Engineer: The site on this Clostridium ribose 5-phosphate isomerase is mostly helical, with isoleucines set among charged side chains and a short loop alongside. How does a nanobody cover the greasy parts while accommodating the charges?

The target sequence is MYNADKYKKIIDIICSIKGIDENELCKILKDKDLKYLLFLFLKKYKCDNLERISRDFFINNKKVVNYNFRKAQEKLLINSQFREIYFEIEKEIEK

The starting nanobody is QVQLVESGGGLVQPGRSLRLSCAASGYTISGSINAWYRQAPGKQRELVASILSPRLINYADSVKGRFTISRDNGKNTVYLQMNSLKPEDTAVYYCNVGARIYWGQGTQVTVSS

Analyst: We can follow that through its substitutions, numbering each chain sequentially rather than by an antibody scheme. None of these binders has been made or assayed, so every structure and binding effect is a prediction.

Engineer: Round one is G31D/S50G. In CDR1, Gly31 grazes the target's Glu88, Glu92 and Lys95. In CDR2, Ser50 hydrogen-bonds to the backbone of target Ile17. What happens?

Analyst: The pair is predicted to weaken binding, and no reliable pose emerges. Aspartate may be repelled by the glutamates, and glycine has no hydroxyl to offer, but either could be responsible. The starting design remains the current lead.

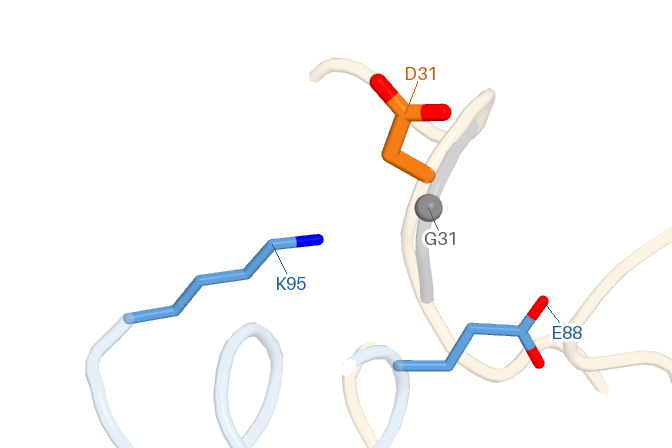
G31D is shown near target Glu88 and Lys95, with the old side chain gray, the new one orange and target residues blue. In every panel, a dashed line is a polar contact in that particular model; some don't hold up in repeat predictions, and the text doesn't count them.

Engineer: What about S32N/N58Q? Ser32 brushes target Glu92 and Lys95, while Asn58 rests against target Lys18.

Analyst: Predicted binding weakens, so both are dropped. The placement is too uncertain to show whether either larger side chain crowds the target.

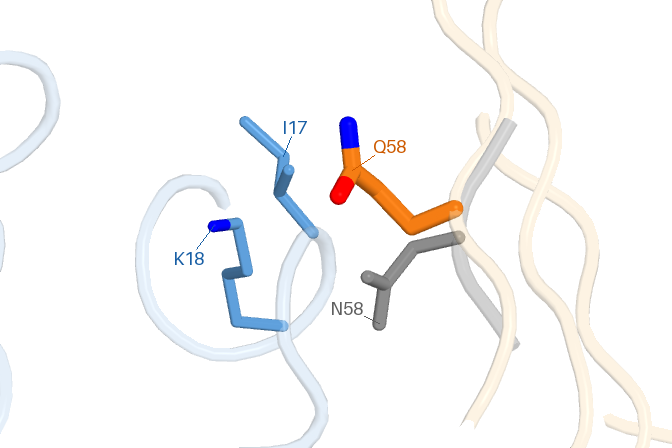
N58Q is shown with target Ile17 and Lys18.

Engineer: Next is P54K/R55D. Pro54 has no consistent partner, and Arg55 lies against target Glu84 in a salt bridge.

Analyst: This is predicted to weaken binding and is set aside. There is no trustworthy pose. Turning an attraction to Glu84 into repulsion is a plausible cause, though losing proline could also loosen CDR2.

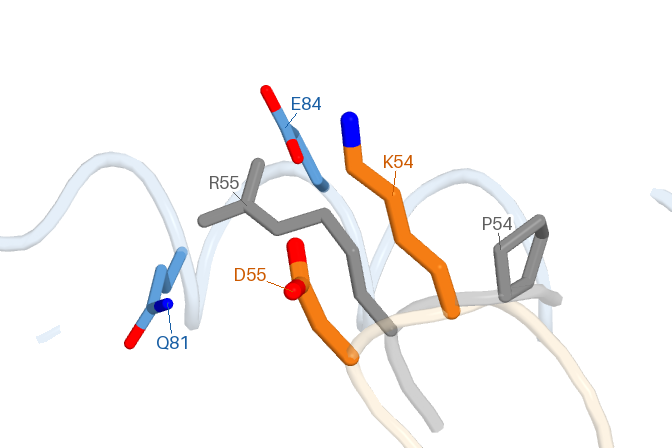
P54K/R55D is shown with target Gln81 and Glu84.

Engineer: And I33R/S50R? Ile33 touches target Ser16, and Ser50 has its hydrogen bond to the Ile17 backbone.

Analyst: Binding is expected to weaken, with no dependable complex, so the start stands. Two long, charged side chains may be hard to fit against this helix end.

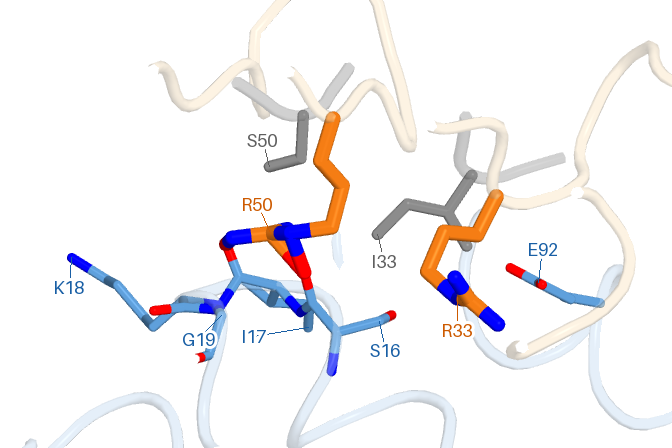
I33R/S50R is shown with target Ser16, Ile17, Lys18, Gly19 and Glu92.

Engineer: I33V/N58Y changes the residues resting on target Ser16 and Lys18, respectively. How does it fare?

Analyst: It is predicted to strengthen binding greatly and becomes the current lead. Val33 keeps the Ser16 contact and adds a hydrogen bond from its backbone to target Glu92, while Tyr58 stays against Lys18. Smaller valine may let CDR1 settle closer, and an aromatic ring suits lysine's hydrocarbon stem, but the credit belongs to the pair.

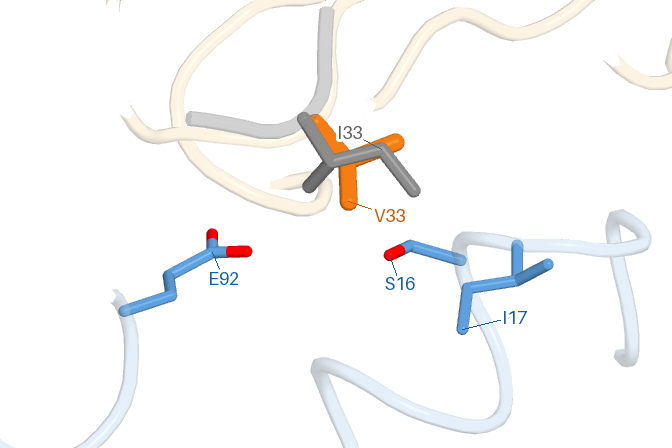
I33V is shown with target Ser16, Ile17 and Glu92.

Engineer: Now G31S/R100K. In this lead, Gly31's backbone hydrogen-bonds to target Lys95. Arg100 in CDR3 salt-bridges target Asp12, touches Ser16 and hydrogen-bonds to the Ile20 backbone.

Analyst: The prediction is weaker binding, so the lead stays. Ser31 keeps the backbone bond and leans on Lys95. Lys100 holds Ile20 but leaves Asp12 and Ser16 for a salt bridge with target Asp21. Binder Leu52 and Leu56 gain contacts with target Glu92 and Ile89, respectively, while Val33 loses its Glu92 bond and Ala99 leaves target Ile13. Those losses may outweigh the gains.

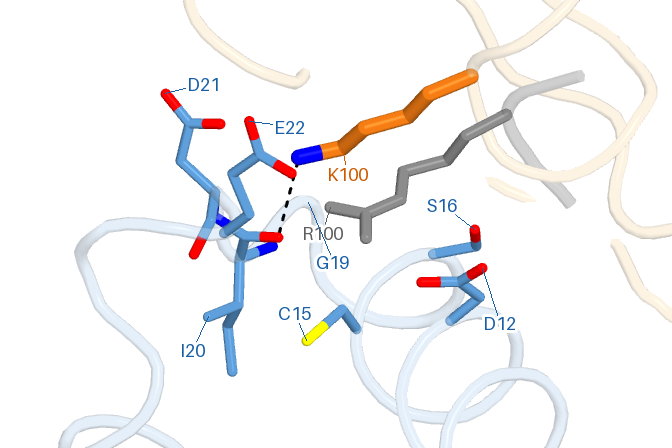
R100K is shown with target residues including Asp12, Ser16, Ile20 and Asp21.

Engineer: What does S32E do alone? Ser32 now sits against target Glu92.

Analyst: It is predicted to weaken binding and is not kept. Glu32 still touches Glu92, bringing like charges together, which probably contributes to the cost.

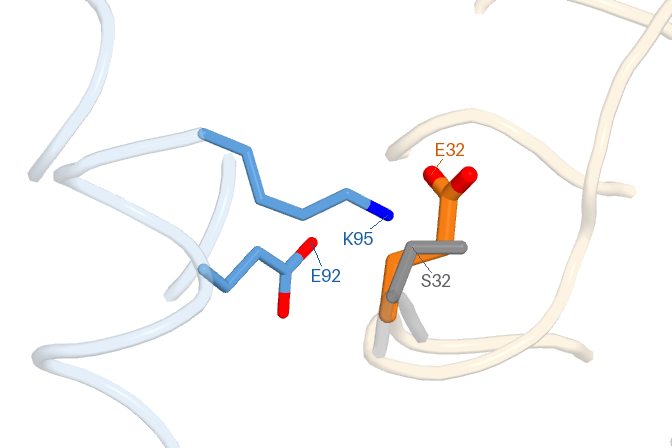
S32E is shown with target Glu92 and Lys95.

Engineer: Consider S32H/V33Q/S50E. Ser32 and Val33 both meet target Glu92, Val33 also touches Ser16, and Ser50 bonds to the Ile17 backbone.

Analyst: Predicted binding falls sharply, no credible pose forms, and the lead holds. All three side chains grow, so crowding is possible. A charged glutamate also cannot donate a hydrogen bond as serine does.

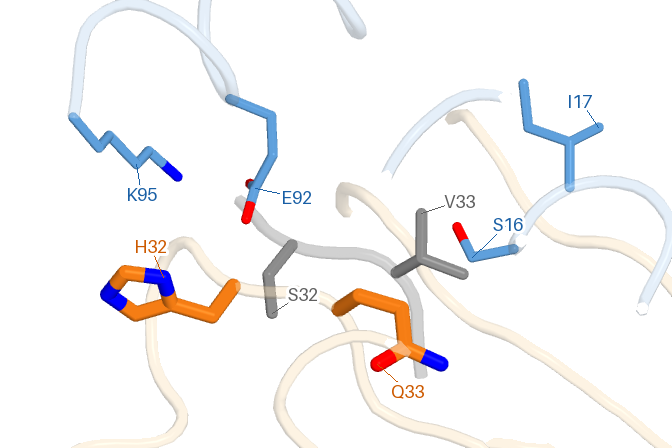
S32H/V33Q is shown with target Ser16, Ile17, Glu92 and Lys95.

Engineer: How about S32Y/L52G/L56I? Ser32 contacts target Glu92, Leu52 contacts Glu88, and Leu56 lies across Glu84 and Ile85.

Analyst: That is predicted to weaken binding severely and is discarded. With the pose unresolved, I can only suggest that tyrosine adds too much bulk or glycine removes useful hydrophobic surface.

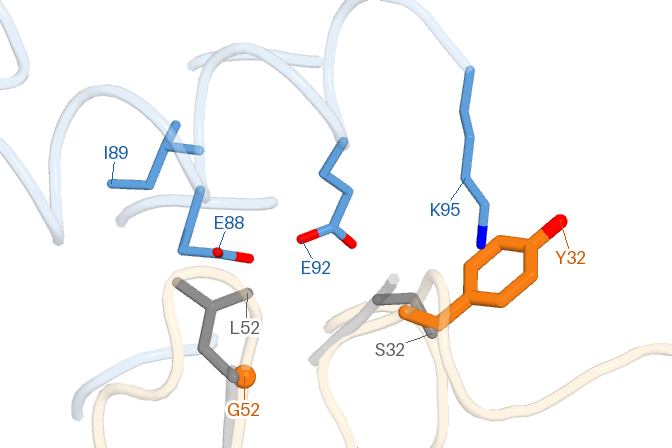
S32Y/L52G is shown with target Glu88, Ile89, Glu92 and Lys95, the variant overlaid on the earlier design's pose.

Engineer: What about R100K by itself, replacing the arginine that reaches target Asp12, Ser16 and Ile20?

Analyst: Alone, it is predicted to weaken binding, so arginine stays for now. Lys100 keeps Ser16 and the Ile20 bond and touches target Gly19, but the Asp12 salt bridge goes. Binder Arg55 also loses its packing against Glu84. Lysine's smaller charged group seems less able to span Asp12 and Ile20 together.

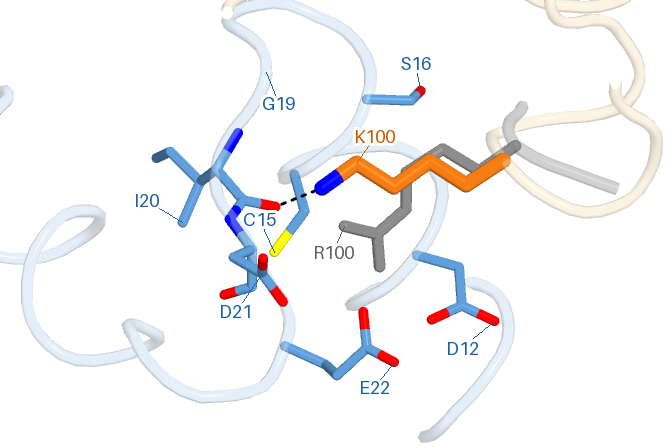
R100K is shown with target residues including Asp12, Ser16, Gly19 and Ile20.

Engineer: Then V33L/Y58N. Val33 has its Ser16 and Glu92 contacts, and Tyr58 lies along target Lys18.

Analyst: Modelled binding weakens, and the lead is unchanged. Leu33 preserves valine's contacts, and Asn58 touches Lys18 and adds a bond to the Ile17 backbone. However, binder Ser30 loses its backbone bond to target Lys95, and Arg100 leaves Ser16. The lost ring or the larger leucine could be to blame.

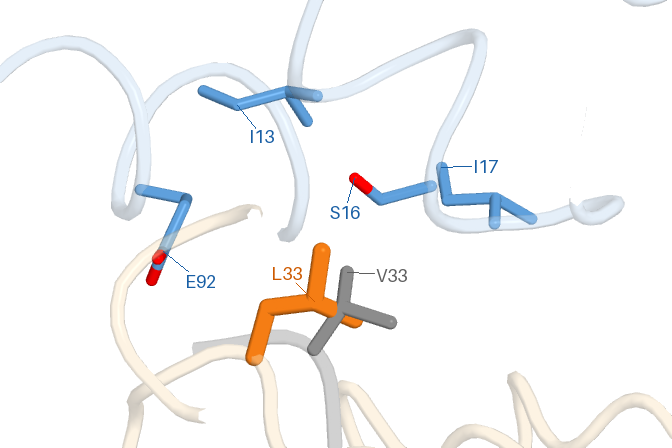
V33L is shown with target Ile13, Ser16, Ile17 and Glu92.

Engineer: What of S53M/Y58K? Ser53 only skims target Glu84 and Glu88, and Tyr58 covers Lys18.

Analyst: The pair is predicted to weaken binding markedly and goes no further. No convincing pose remains. Lysine facing Lys18 could be repelled, although methionine's bulk may matter too.

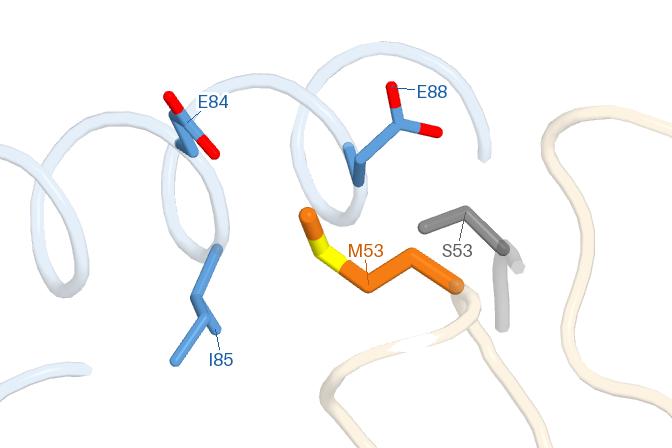
S53M is shown with target Glu84, Ile85 and Glu88.

Engineer: Next comes V33H/R55K. Val33 meets target Ser16 and Glu92, while Arg55 touches and salt-bridges Glu84.

Analyst: Weaker binding is predicted, so neither is adopted. Both new residues retain those interactions, and His33 adds a hydrogen bond to the Ser16 backbone. The contacts don't explain this result.

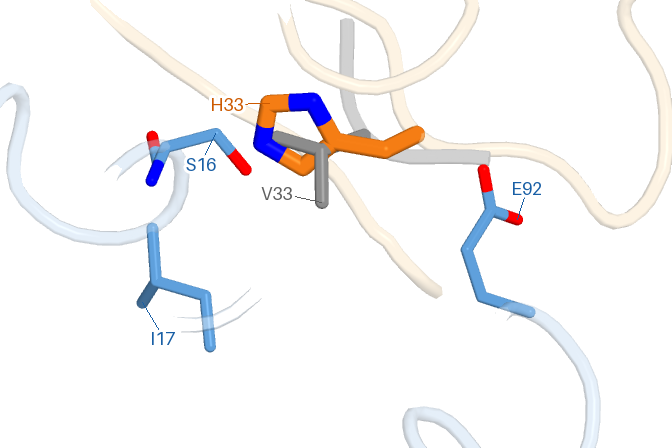
V33H is shown with target Ser16, Ile17 and Glu92.

Engineer: S32K puts a positive charge where serine touches target Glu92. What is the effect?

Analyst: It is predicted to weaken binding dramatically, leaving no reliable pose, and serine stays. Since both glutamate and lysine fare worse here, limited room is a likelier common explanation than charge.

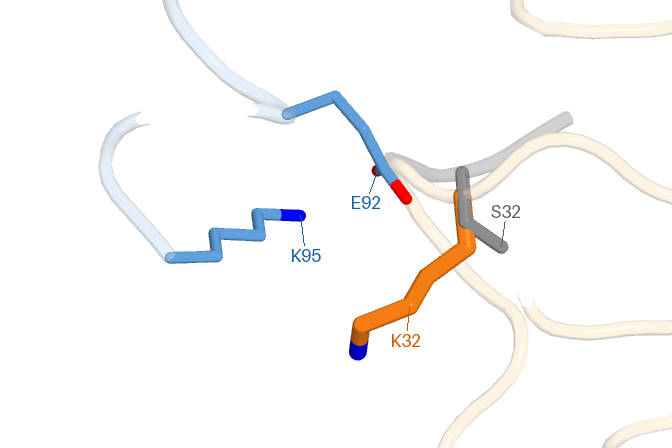
S32K is shown with target Glu92 and Lys95.

Engineer: Now G31S/L56H/R100K. Gly31 bonds to target Lys95, Leu56 lies over Glu84 and Ile85, and Arg100 reaches Asp12, Ser16 and Ile20.

Analyst: Together they are predicted to strengthen binding, and all three enter the current lead. His56 keeps leucine's contacts, reaches target Gln81 and hydrogen-bonds to Glu84. Ser31 touches and bonds to Lys95. Lys100 lacks the Asp12 bridge but holds Ser16 and Ile20 and touches target Cys15. Binder Leu52 gains Ile85, while Arg55 loses its packing against Glu84.

Round six differs only in lacking L56H, so histidine makes the difference in this combination. Its ring can plausibly cover Ile85 while offering the neighbouring acid a polar partner.

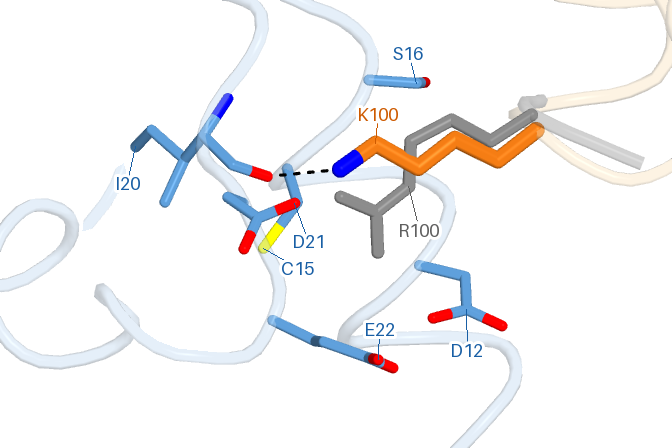
R100K is shown with target residues including Asp12, Cys15, Ser16 and Ile20.

Engineer: What does R55D do on its own? Arg55 still has its salt bridge to target Glu84.

Analyst: Computed binding weakens greatly, so arginine is retained. Asp55 finds no lasting partner, binder Ser32 leaves Glu92, and His56 leaves Gln81. Reversing the charge beside Glu84 probably unsettles more than one contact.

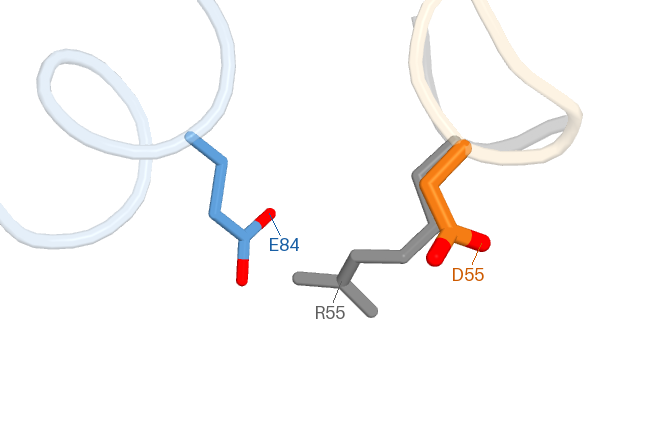
R55D is shown with target Glu84.

Engineer: And Y58E, replacing the ring against target Lys18?

Analyst: A large loss of binding is predicted, and tyrosine stays. Glu58 touches Lys18 without forming a salt bridge, and His56 loses its Gln81 contact. This suggests that a broad surface against the lysine matters more than an opposite charge.

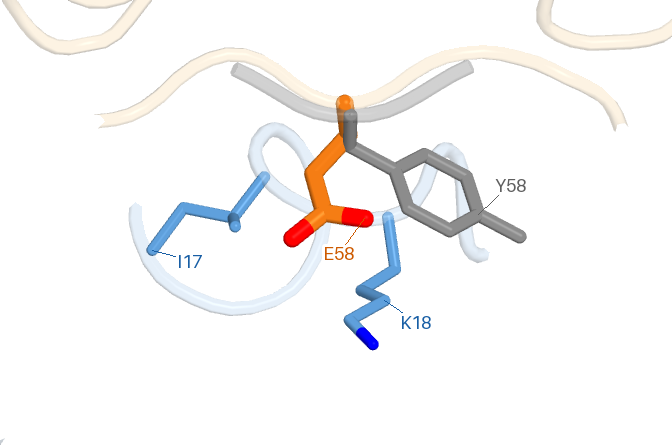
Y58E is shown with target Ile17 and Lys18.

Engineer: L52I changes only the branching of a side chain that touches target Ile85 and Glu88. Does that register?

Analyst: It is predicted to strengthen binding and joins the current lead. Ile52 keeps Glu88 and exchanges Ile85 for target Ile17 and Ile89. Binder Ala99 gains target Asp12, while Lys100 loses Cys15. Branching nearer the backbone seems to let it nestle between isoleucines from two helices.

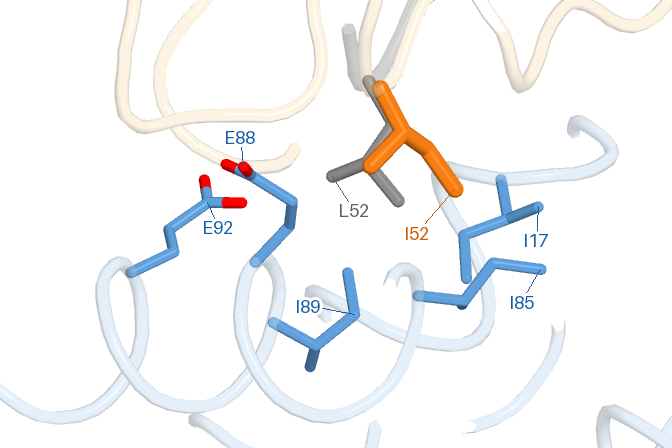
L52I is shown with target Ile17, Ile85, Glu88, Ile89 and Glu92.

Engineer: What about S32M/A99L? Ser32 rests on target Glu92, and Ala99 on Asp12 and Ile13.

Analyst: This is predicted to weaken binding heavily, with no dependable pose, and is rejected. Both side chains grow where room may be scarce, though their effects cannot be separated.

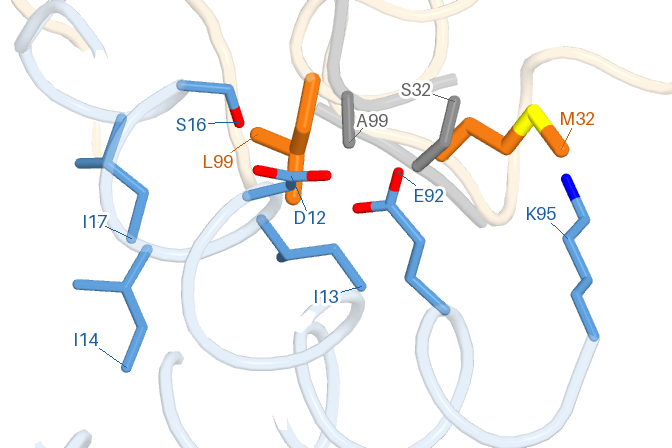
S32M/A99L is shown with target residues including Asp12, Ile13, Glu92 and Lys95, the variant overlaid on the earlier design's pose.

Engineer: Which design comes out best overall?

Analyst: The lead from round eighteen, carrying G31S/I33V/L52I/L56H/N58Y/R100K. It is predicted to bind far more strongly than the start, with a confidently modelled interface.

Its sequence is QVQLVESGGGLVQPGRSLRLSCAASGYTISSSVNAWYRQAPGKQRELVASIISPRHIYYADSVKGRFTISRDNGKNTVYLQMNSLKPEDTAVYYCNVGAKIYWGQGTQVTVSS

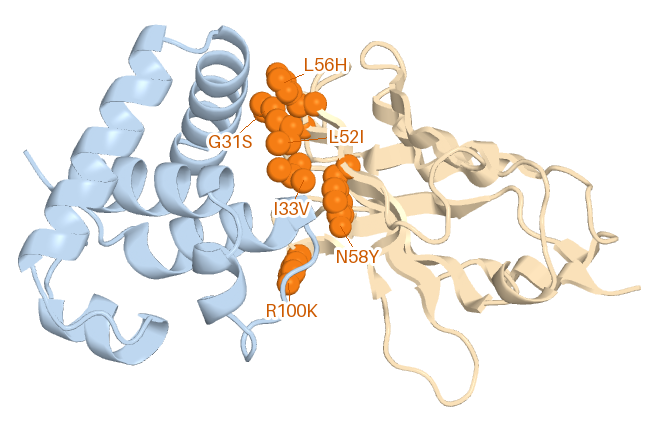
The whole final complex is shown with the target pale blue, the binder pale orange and side chains that differ from the start as orange spheres.

Engineer: So what does this target want from a binder?

Analyst: The predictions favor a compact hydrophobic centre, with binder Val33 against target Ser16 and Ile17, and Ile52 against Ile17, Glu88 and Ile89. Target Glu84 suits a positive Arg55 and a hydrogen-bonding His56 that also covers Ile85. Target Lys18 suits the aromatic Tyr58, with framework Leu47 and Tyr37 meeting the adjoining loop.

Small binder residues complete the fit: Ser50 bonds to the Ile17 backbone, Ser32 meets Glu92, Ala99 meets Asp12 and Ile13, and Ser31 and the Thr28 backbone hold Lys95. Position 100 reaches the Ile20 backbone with a long basic side chain, though lysine is not an improvement by itself.

The clearest things to avoid are acids at binder positions 55 and 58 and long side chains of either charge at 32. Extra bulk at 33, 50 and 99 also looks unfavorable, but that evidence comes only from combined substitutions.